Mutating a minibinder against a HIT domain-containing protein

The starting design is a 65-residue helical minibinder that sits against a HIT domain-containing protein mainly through its third helix, with help from its second. All structures and outcomes here are computed predictions, untested by experiment.

Target sequence: MSYDNNNPFAKILRGELPCVKVAEDDATLAIMDLMPQADGHVLVIPKEPAAQIFELSGDAAAAGIRMTQRVAAAVRAALEPDGVFIGQFNGAAAGQTVPHVHFHVIPRWEGAELRMHAREMADAATLEAIAQRIRARFV

Starting design: GPFDYEKAREKAIEMAKEINGKPFTDEQKEVLYKALEKALKSESKEEFEKKMRFILLAMDIFIYP

The predicted pose of the binder on its target:
């Protein structure tokens, strides 16, 4: 599958669109989800251009999951959820919308329902406040 | 600098026209219009412009399949 470098995550990586950053290293960028399914929903985005995991290099995939692990630990420590969902979707049939590989980190609380994806745009100040709590626990 | 509400209103009107002119669903437009209303309640130019750029991101996300 050819990579479309005009997708929104590619634009974020180039600085052309904004994000609320949680963490970054040479290979990955972790940002708050703009339309989160739960407070603390974070996306871990490999910088390597690949639409689906099948096109992602082994090294980029490894860097992606390692950052995902670090982010998930920080989310868990900061927000004290009852559990954490980690997932990655490939293709519209699986639920992928943006064609750039990204790993979801979604904290969960017993009895709380997930918000529907793309139903509501989170307030930027709320995202920044949550991001600051997560950053404080990021190792 | 000081927040210019009149200029912000002009930018918001242009954004609303852009939103209306794209093939968004009614639900997607509602998300974008609510975000635009919140941006107009900003207390500074920096806050307003930051919110407007996040609206651009949401529009770009909605366009992709």
């Amino acid at each position: 599958m050819s990579y479309d470098n005009n997708n929104p995550f590619a634009k974020i990586l180039r600085g052309e669109l904004p994000c609320v950053k949680v963490a970054e290293d040479d290979a990955t960028l972790a940002i708050m989800d703009l339309m989160p399914q739960a407070d603390g929903h974070v996306l871990v985005i490999p910088k390597e251009p690949a639409a689906q995991i099948f096109e992602l290099s082994g090294d980029a995939a490894a860097a992606g999951i390692r950052m995902t692990q670090r982010v998930a630990a920080a989310v868990r420590a900061a927000l004290e959820p009852d559990g954490v969902f980690i997932g990655q979707f490939n293709g519209a049939a699986a639920g992928q919308t943006v064609p750039h590989v990204h790993f979801h980190v979604i904290p969960r609380w017993e009895g709380a329902e997930l918000r529907m994806h793309a139903r509501e745009m989170a307030d930027a100040a709320t995202l920044e406040a949550i991001a600051q709590r997560i950053r404080a626990r990021f190792v | 600098g000081p927040f210019d509400y009149e200029k912000a209103r002009e930018k918001a009107i242009e954004m609303a026209k852009e939103i209306n002119g794209k093939p968004f669903t009614d639900e997607q437009k509602e998300v974008l219009y609510k975000a635009l209303e919140k941006a107009l309640k900003s207390e500074s130019k920096e806050e307003f412009e930051k919110k407007m750029r996040f609206i651009l991101l949401a529009m770009d996300i909605f366009i992709y399949p």

Binder Phe54, Leu57 and Ile61 cover a largely hydrophobic target surface that includes Pro8, Leu17, Pro18 and Leu34. Binder Val31, Ala35 and Ile55 gather around target Met121, while binder Lys51 and Asp60 form salt bridges with target Asp123 and Lys11, respectively. Every mutation below is in the binder, and each variant is built on and compared with the running best.

1. The first variant has isoleucine in place of Lys38, a second-helix residue that grazes target Glu120. Its predicted affinity for the target falls sharply, so the starting design stays. No reliable bound pose emerges, and the lysine's slight contact doesn't explain so large a loss.

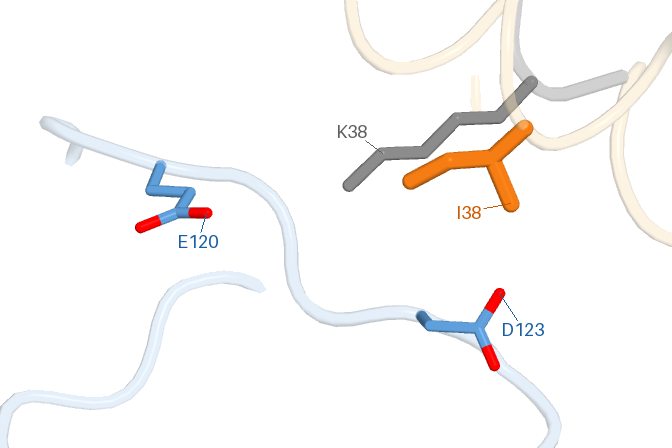
Isoleucine (orange) in place of Lys38 (gray), overlaid on the earlier design's pose, with target Glu120 and Asp123 (blue). Here and below, any dashes link polar atoms that lie close in one sampled model; the text follows the consensus of the predictions, so the two can differ.

2. Next is asparagine in place of Pro23, a loop residue with no stable target contact. This variant is predicted to bind more tightly and becomes the running best. Asn23 makes no stable contact either, so any benefit is presumably indirect, perhaps through the loop's shape.

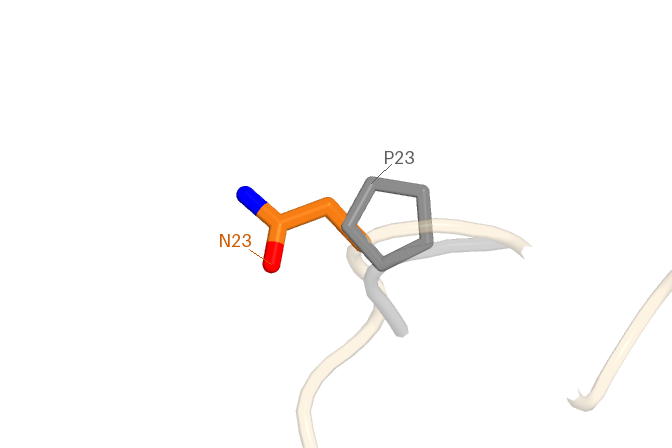
Asparagine in place of Pro23, with no target residue close enough to draw.

3. This variant combines leucine in place of Arg53, leucine in place of Phe54 and phenylalanine in place of Leu56. Arg53 rests on target Pro18, Leu56 brushes target Leu17, and Phe54 meets target Pro18, Cys19, Val20, Leu34 and Ala124. The short version: much worse predicted binding, and nothing is kept. There is no dependable pose to inspect. Losing the well-surrounded aromatic ring is a plausible cause, but the mutations can't be separated.

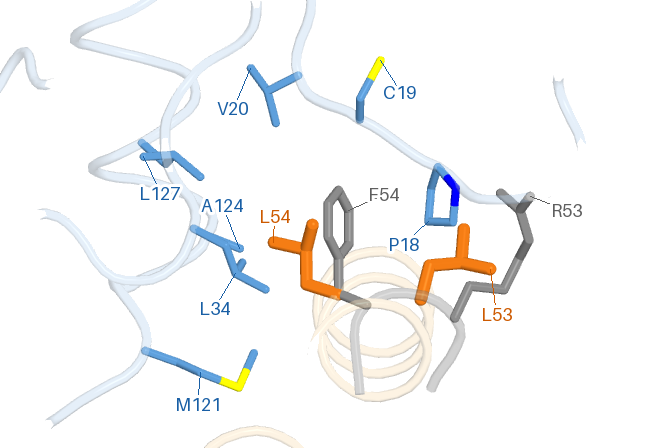
Leucine in place of both Phe54 and Arg53, with target Pro18, Cys19, Val20, Leu34 and Ala124.

4. Now take isoleucine in place of Val31, threonine in place of Lys38 and glutamate in place of Asp60. Val31 touches target Arg119, Glu120 and Met121, Lys38 has no steady partner, and Asp60 meets target Pro8, Leu17 and Lys11. The result is a predicted affinity loss, so the variant is dropped. Glu60 keeps the salt bridge but leaves target Pro8, Ile31 leaves target Glu120, and Thr38 has no steady contact. Binder Leu57 gains target Pro18. No single cause stands out.

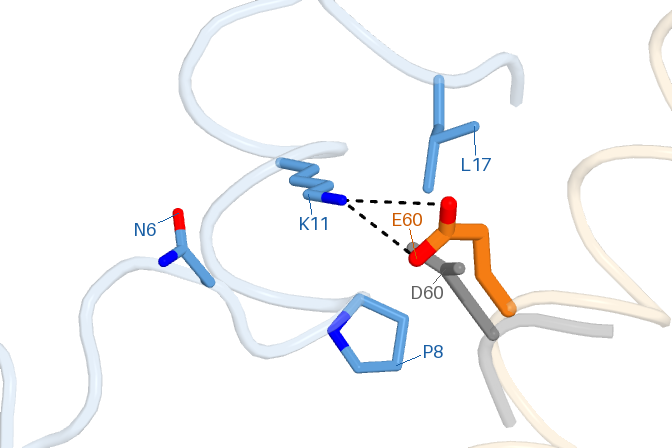
Glutamate in place of Asp60, with target Asn6, Pro8, Lys11 and Leu17.

5. Isoleucine in place of Val31 returns, beside target Arg119 to Met121, along with threonine in place of Ser44 and tyrosine in place of Pro65. Ser44 has no stable contact, and the terminal Pro65 just reaches target Thr97. The variant's computed affinity increases, and all three mutations carry forward. Tyr65 lies against target Thr97, Ile31 holds target Arg119 and Met121, and Thr44 stays off the interface. Fuller packing at the terminus may help, though it isn't tested alone.

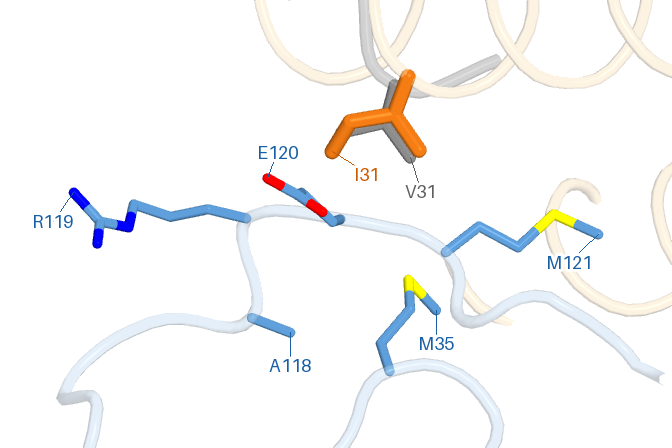
Isoleucine in place of Val31, with target Arg119, Glu120 and Met121.

6. Here we have glutamate in place of Ile61, histidine in place of Tyr64 and phenylalanine in place of Tyr65. Ile61 touches target Pro8 and Met35, and Tyr65 touches target Thr97. Tyr64 hydrogen-bonds to target Asp4 and lies against target Asn7, Pro8 and Pro99. This one is modelled to bind far more loosely and is set aside. His64 and Phe65 retain those partners, while Glu61 keeps only target Pro8. A charge in hydrophobic surroundings is probably costly, though histidine may contribute.

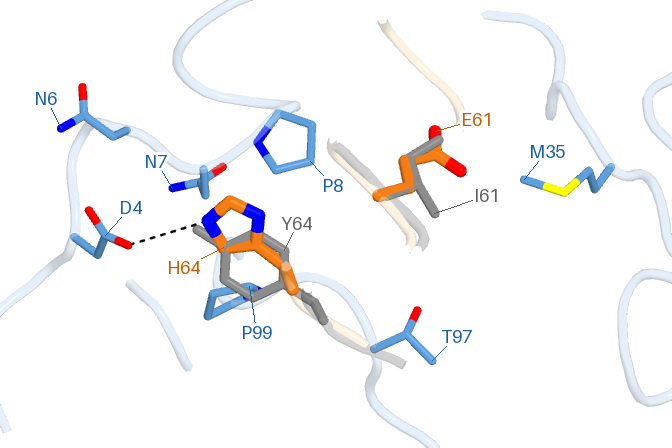
Histidine in place of Tyr64 and glutamate in place of Ile61, with target Asp4, Asn7, Pro8, Met35 and Pro99.

7. The next mutation is serine in place of Leu57, which nestles among target Ile12, Leu17 and Leu34. In short, expect much worse binding, with the running best unchanged. Ser57 only skims target Leu17, Pro18 and Leu34, suggesting that a small polar side chain leaves this greasy patch poorly covered.

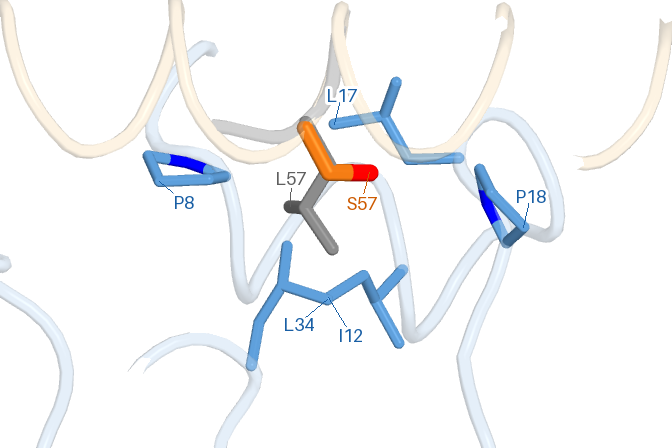
Serine in place of Leu57, with target Ile12, Leu17, Pro18 and Leu34.

8. Then comes valine in place of Ile55, which leans on target Met121. Predicted affinity comes out near parity, and Ile55 stays. Val55 hardly reaches the methionine and binder Ile31 loses it, while binder Tyr64 adds packing against target Asp4. This spot seems to tolerate a slightly smaller hydrophobic residue.

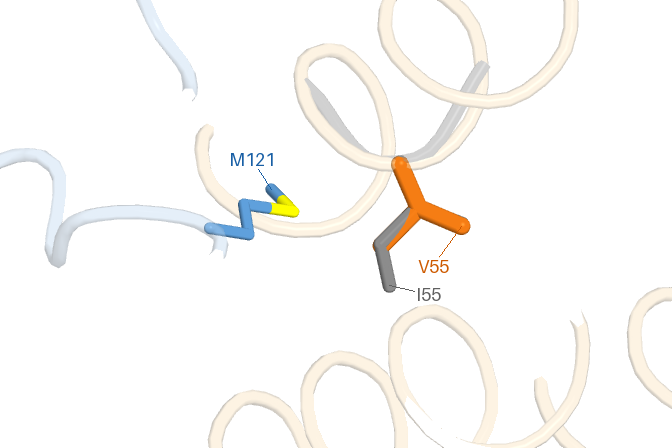
Valine in place of Ile55, with target Met121.

9. This variant pairs isoleucine in place of Lys38 with aspartate in place of Lys45. Neither lysine has a lasting target contact. Its predicted affinity drops steeply, and both lysines stay. Ile38 grazes target Asp123, Asp45 finds no partner, and binder Tyr65 gains target His117. These contacts don't explain the drop, although removing positive charge near acidic target residues might.

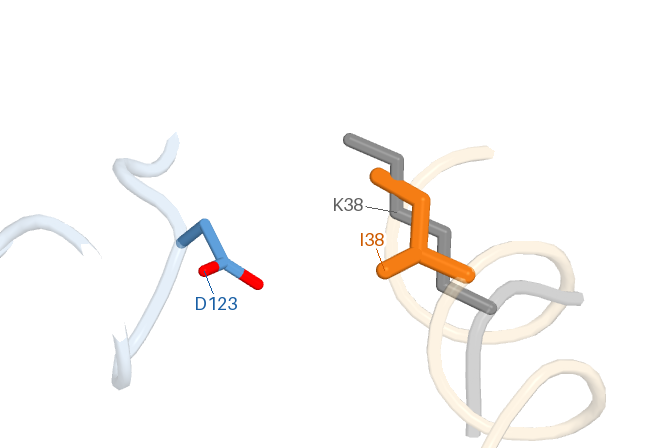
Isoleucine in place of Lys38, with target Asp123.

10. Consider asparagine in place of Phe54, whose ring sits among target Pro18, Cys19, Val20, Leu34 and Ala124. The variant is predicted to bind much more loosely and is discarded. Asn54 retains only target Leu34. With just one mutation involved, this is good evidence that the pocket favors a large nonpolar side chain.

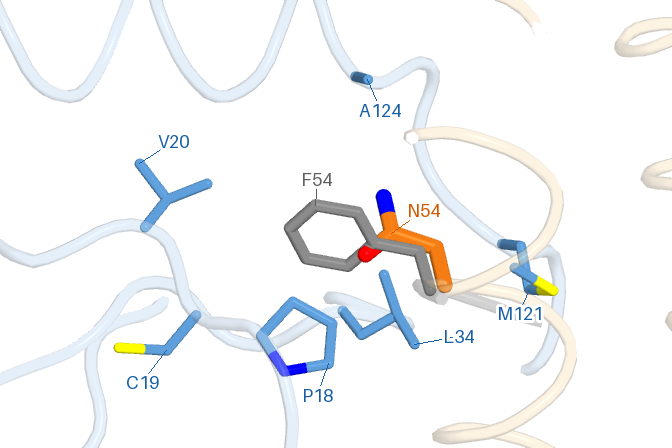
Asparagine in place of Phe54, with target Pro18, Cys19, Val20, Leu34 and Ala124.

11. Next are lysine in place of Arg53 and histidine in place of Tyr64. Arg53 touches target Pro18 and hydrogen-bonds to the backbone of target Glu16, while Tyr64 meets target Asp4, Asn7, Pro8 and Pro99. The short version: worse predicted binding, so neither is kept. Lys53 keeps the proline contact but loses the hydrogen bond, and His64 keeps the tyrosine's partners. The contacts alone don't settle which mutation matters.

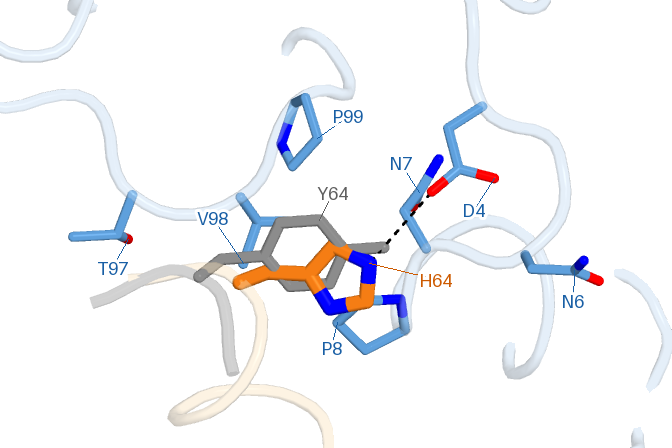
Histidine in place of Tyr64, with target Asp4, Asn7, Pro8 and Pro99.

12. Serine in place of Arg53 alters that same neighbor of target Glu16 and Pro18. The outcome is approximate parity in predicted affinity, and Arg53 stays. Ser53 still touches the proline but lacks the backbone hydrogen bond. That bond therefore looks dispensable, which shifts suspicion in the previous variant toward His64.

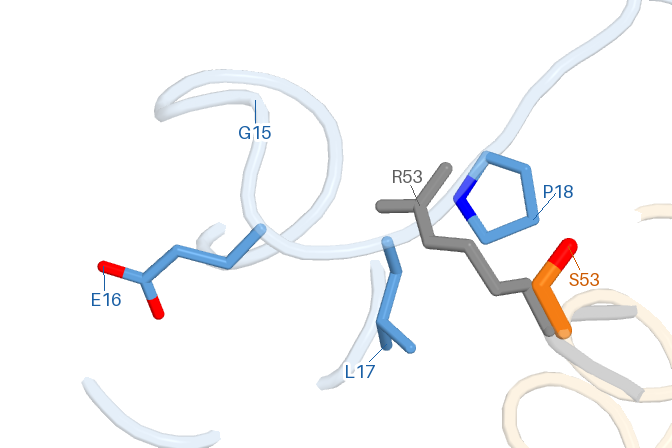
Serine in place of Arg53, with target Gly15, Glu16, Leu17 and Pro18.

13. This variant has glutamate in place of Arg53, again beside target Glu16 and Pro18, and valine in place of Ile61, which touches target Pro8 and Met35. Its modelled affinity decreases, and it is dropped. Glu53 keeps only target Pro18, Val61 keeps only target Pro8, and binder Ile31 loses target Met121. Valine may be too small, or the new acid may repel target Glu16.

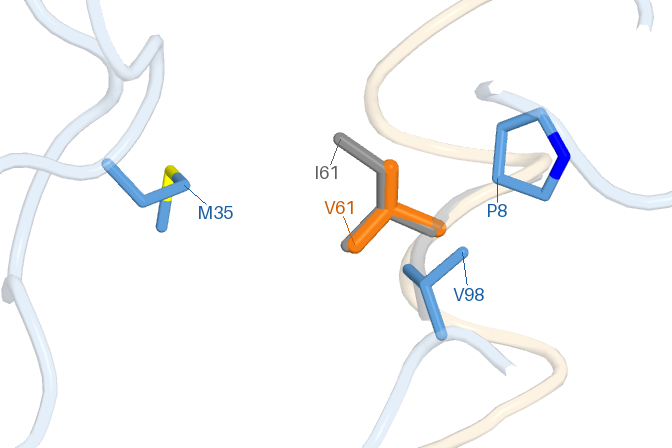
Valine in place of Ile61, with target Pro8, Met35 and Val98.

14. Now try glutamine in place of Lys22, a loop residue off the interface, with phenylalanine in place of Tyr65, which rests on target Thr97. It is predicted to bind much like the running best and isn't adopted. Gln22 stays unengaged, while Phe65 meets target Thr97, His117 and Ala118, and binder Glu27 forms a salt bridge with target Arg119. The tyrosine hydroxyl seems unnecessary, and extra contacts need not bring a gain.

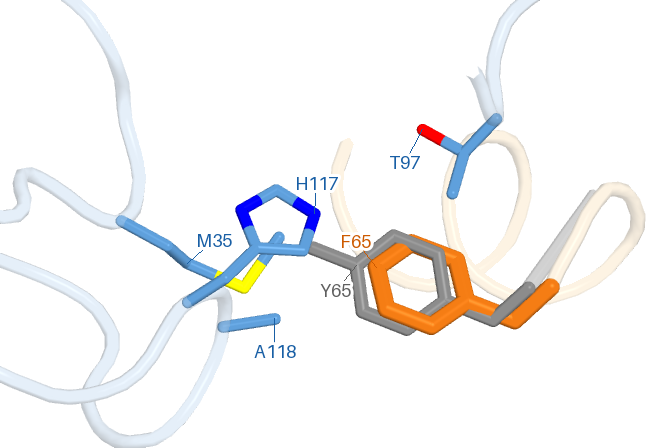
Phenylalanine in place of Tyr65, with target Met35, Thr97, His117 and Ala118.

15. Valine in place of Leu57 revisits the patch formed by target Ile12, Leu17 and Leu34. In brief, expect little change in binding, so Leu57 stays. Val57 contacts target Leu17, Pro18 and Leu34, and several other contacts shift. Set beside the serine result, this suggests that hydrophobic character matters more here than exact size.

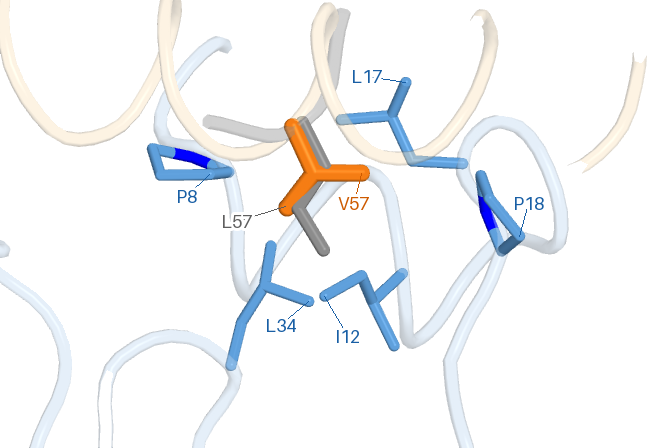
Valine in place of Leu57, with target Ile12, Leu17, Pro18 and Leu34.

16. This variant has arginine in place of Lys51, which has no steady contact in the running best, and leucine in place of Ile61, the neighbor of target Pro8 and Met35. It gives a predicted affinity gain and becomes the running best. Arg51 forms a salt bridge with target Asp123, and Leu61 lies against target Pro8 and Leu34. Binder Lys38, Lys50 and Leu57 pick up target Asp123, Ala124 and Pro18, respectively. Arginine's reach, leucine's shape or both could be responsible.

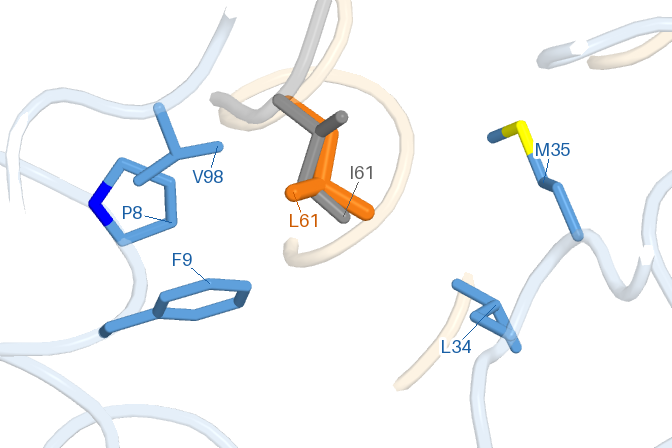
Leucine in place of Ile61, with target Pro8, Phe9, Leu34, Met35 and Val98.

17. Here threonine in place of Lys50 accompanies glutamate in place of Asp60. Lys50 touches target Ala124, while Asp60 pairs with target Lys11 and touches target Leu17. Predicted affinity is roughly maintained, and the running best stands. Thr50 makes only glancing contact, and Glu60 preserves the aspartate's interactions. Either acid seems acceptable, which, with Ile31 already adopted, hints that Thr38 was the trouble in variant 4.

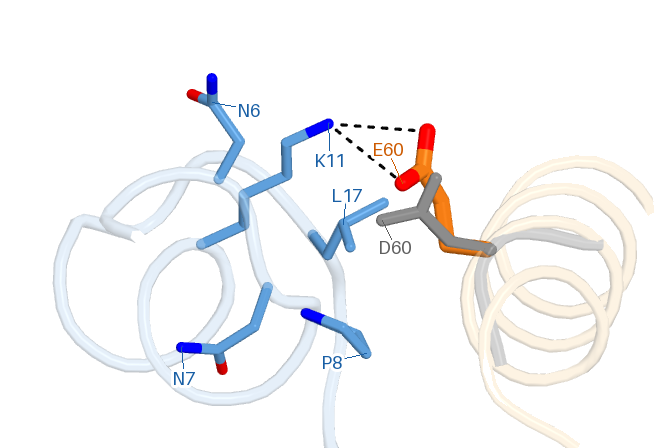
Glutamate in place of Asp60, with target Pro8, Lys11 and Leu17.

The best design overall is variant 16, predicted to bind far better than the start, with a confidently modelled interface. It carries Asn23, Ile31, Thr44, Arg51, Leu61 and Tyr65.

Final design: GPFDYEKAREKAIEMAKEINGKNFTDEQKEILYKALEKALKSETKEEFEKRMRFILLAMDLFIYY

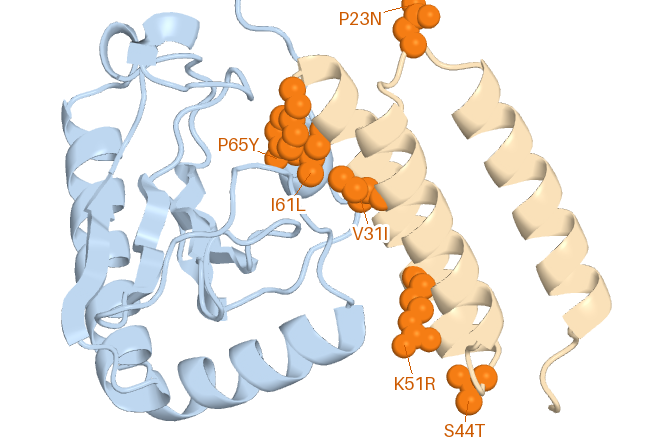
The final complex, with the target pale blue, the binder pale orange and side chains that differ from the start as orange spheres.

For this target, the predictions favor a hydrophobic face on the binder's third helix: phenylalanine at 54, leucine or valine at 57 and leucine or isoleucine at 61, covering the target surface around Pro8, Leu17, Pro18 and Leu34. Around that face, they favor nonpolar residues at binder positions 31 and 55 near target Met121, tyrosine at 64 by target Asp4 and an aromatic ring at 65 by target Thr97. The preferred charges complement the target's, with arginine at 51 facing its Asp123 and either acid at 60 facing its Lys11. Several of these preferences rest on combined mutations.

The clearest things to avoid in the binder are small polar residues at 54 or 57 and isoleucine in place of Lys38. Glutamate or valine at 61 and histidine at 64 are also suspect, though none is tested alone.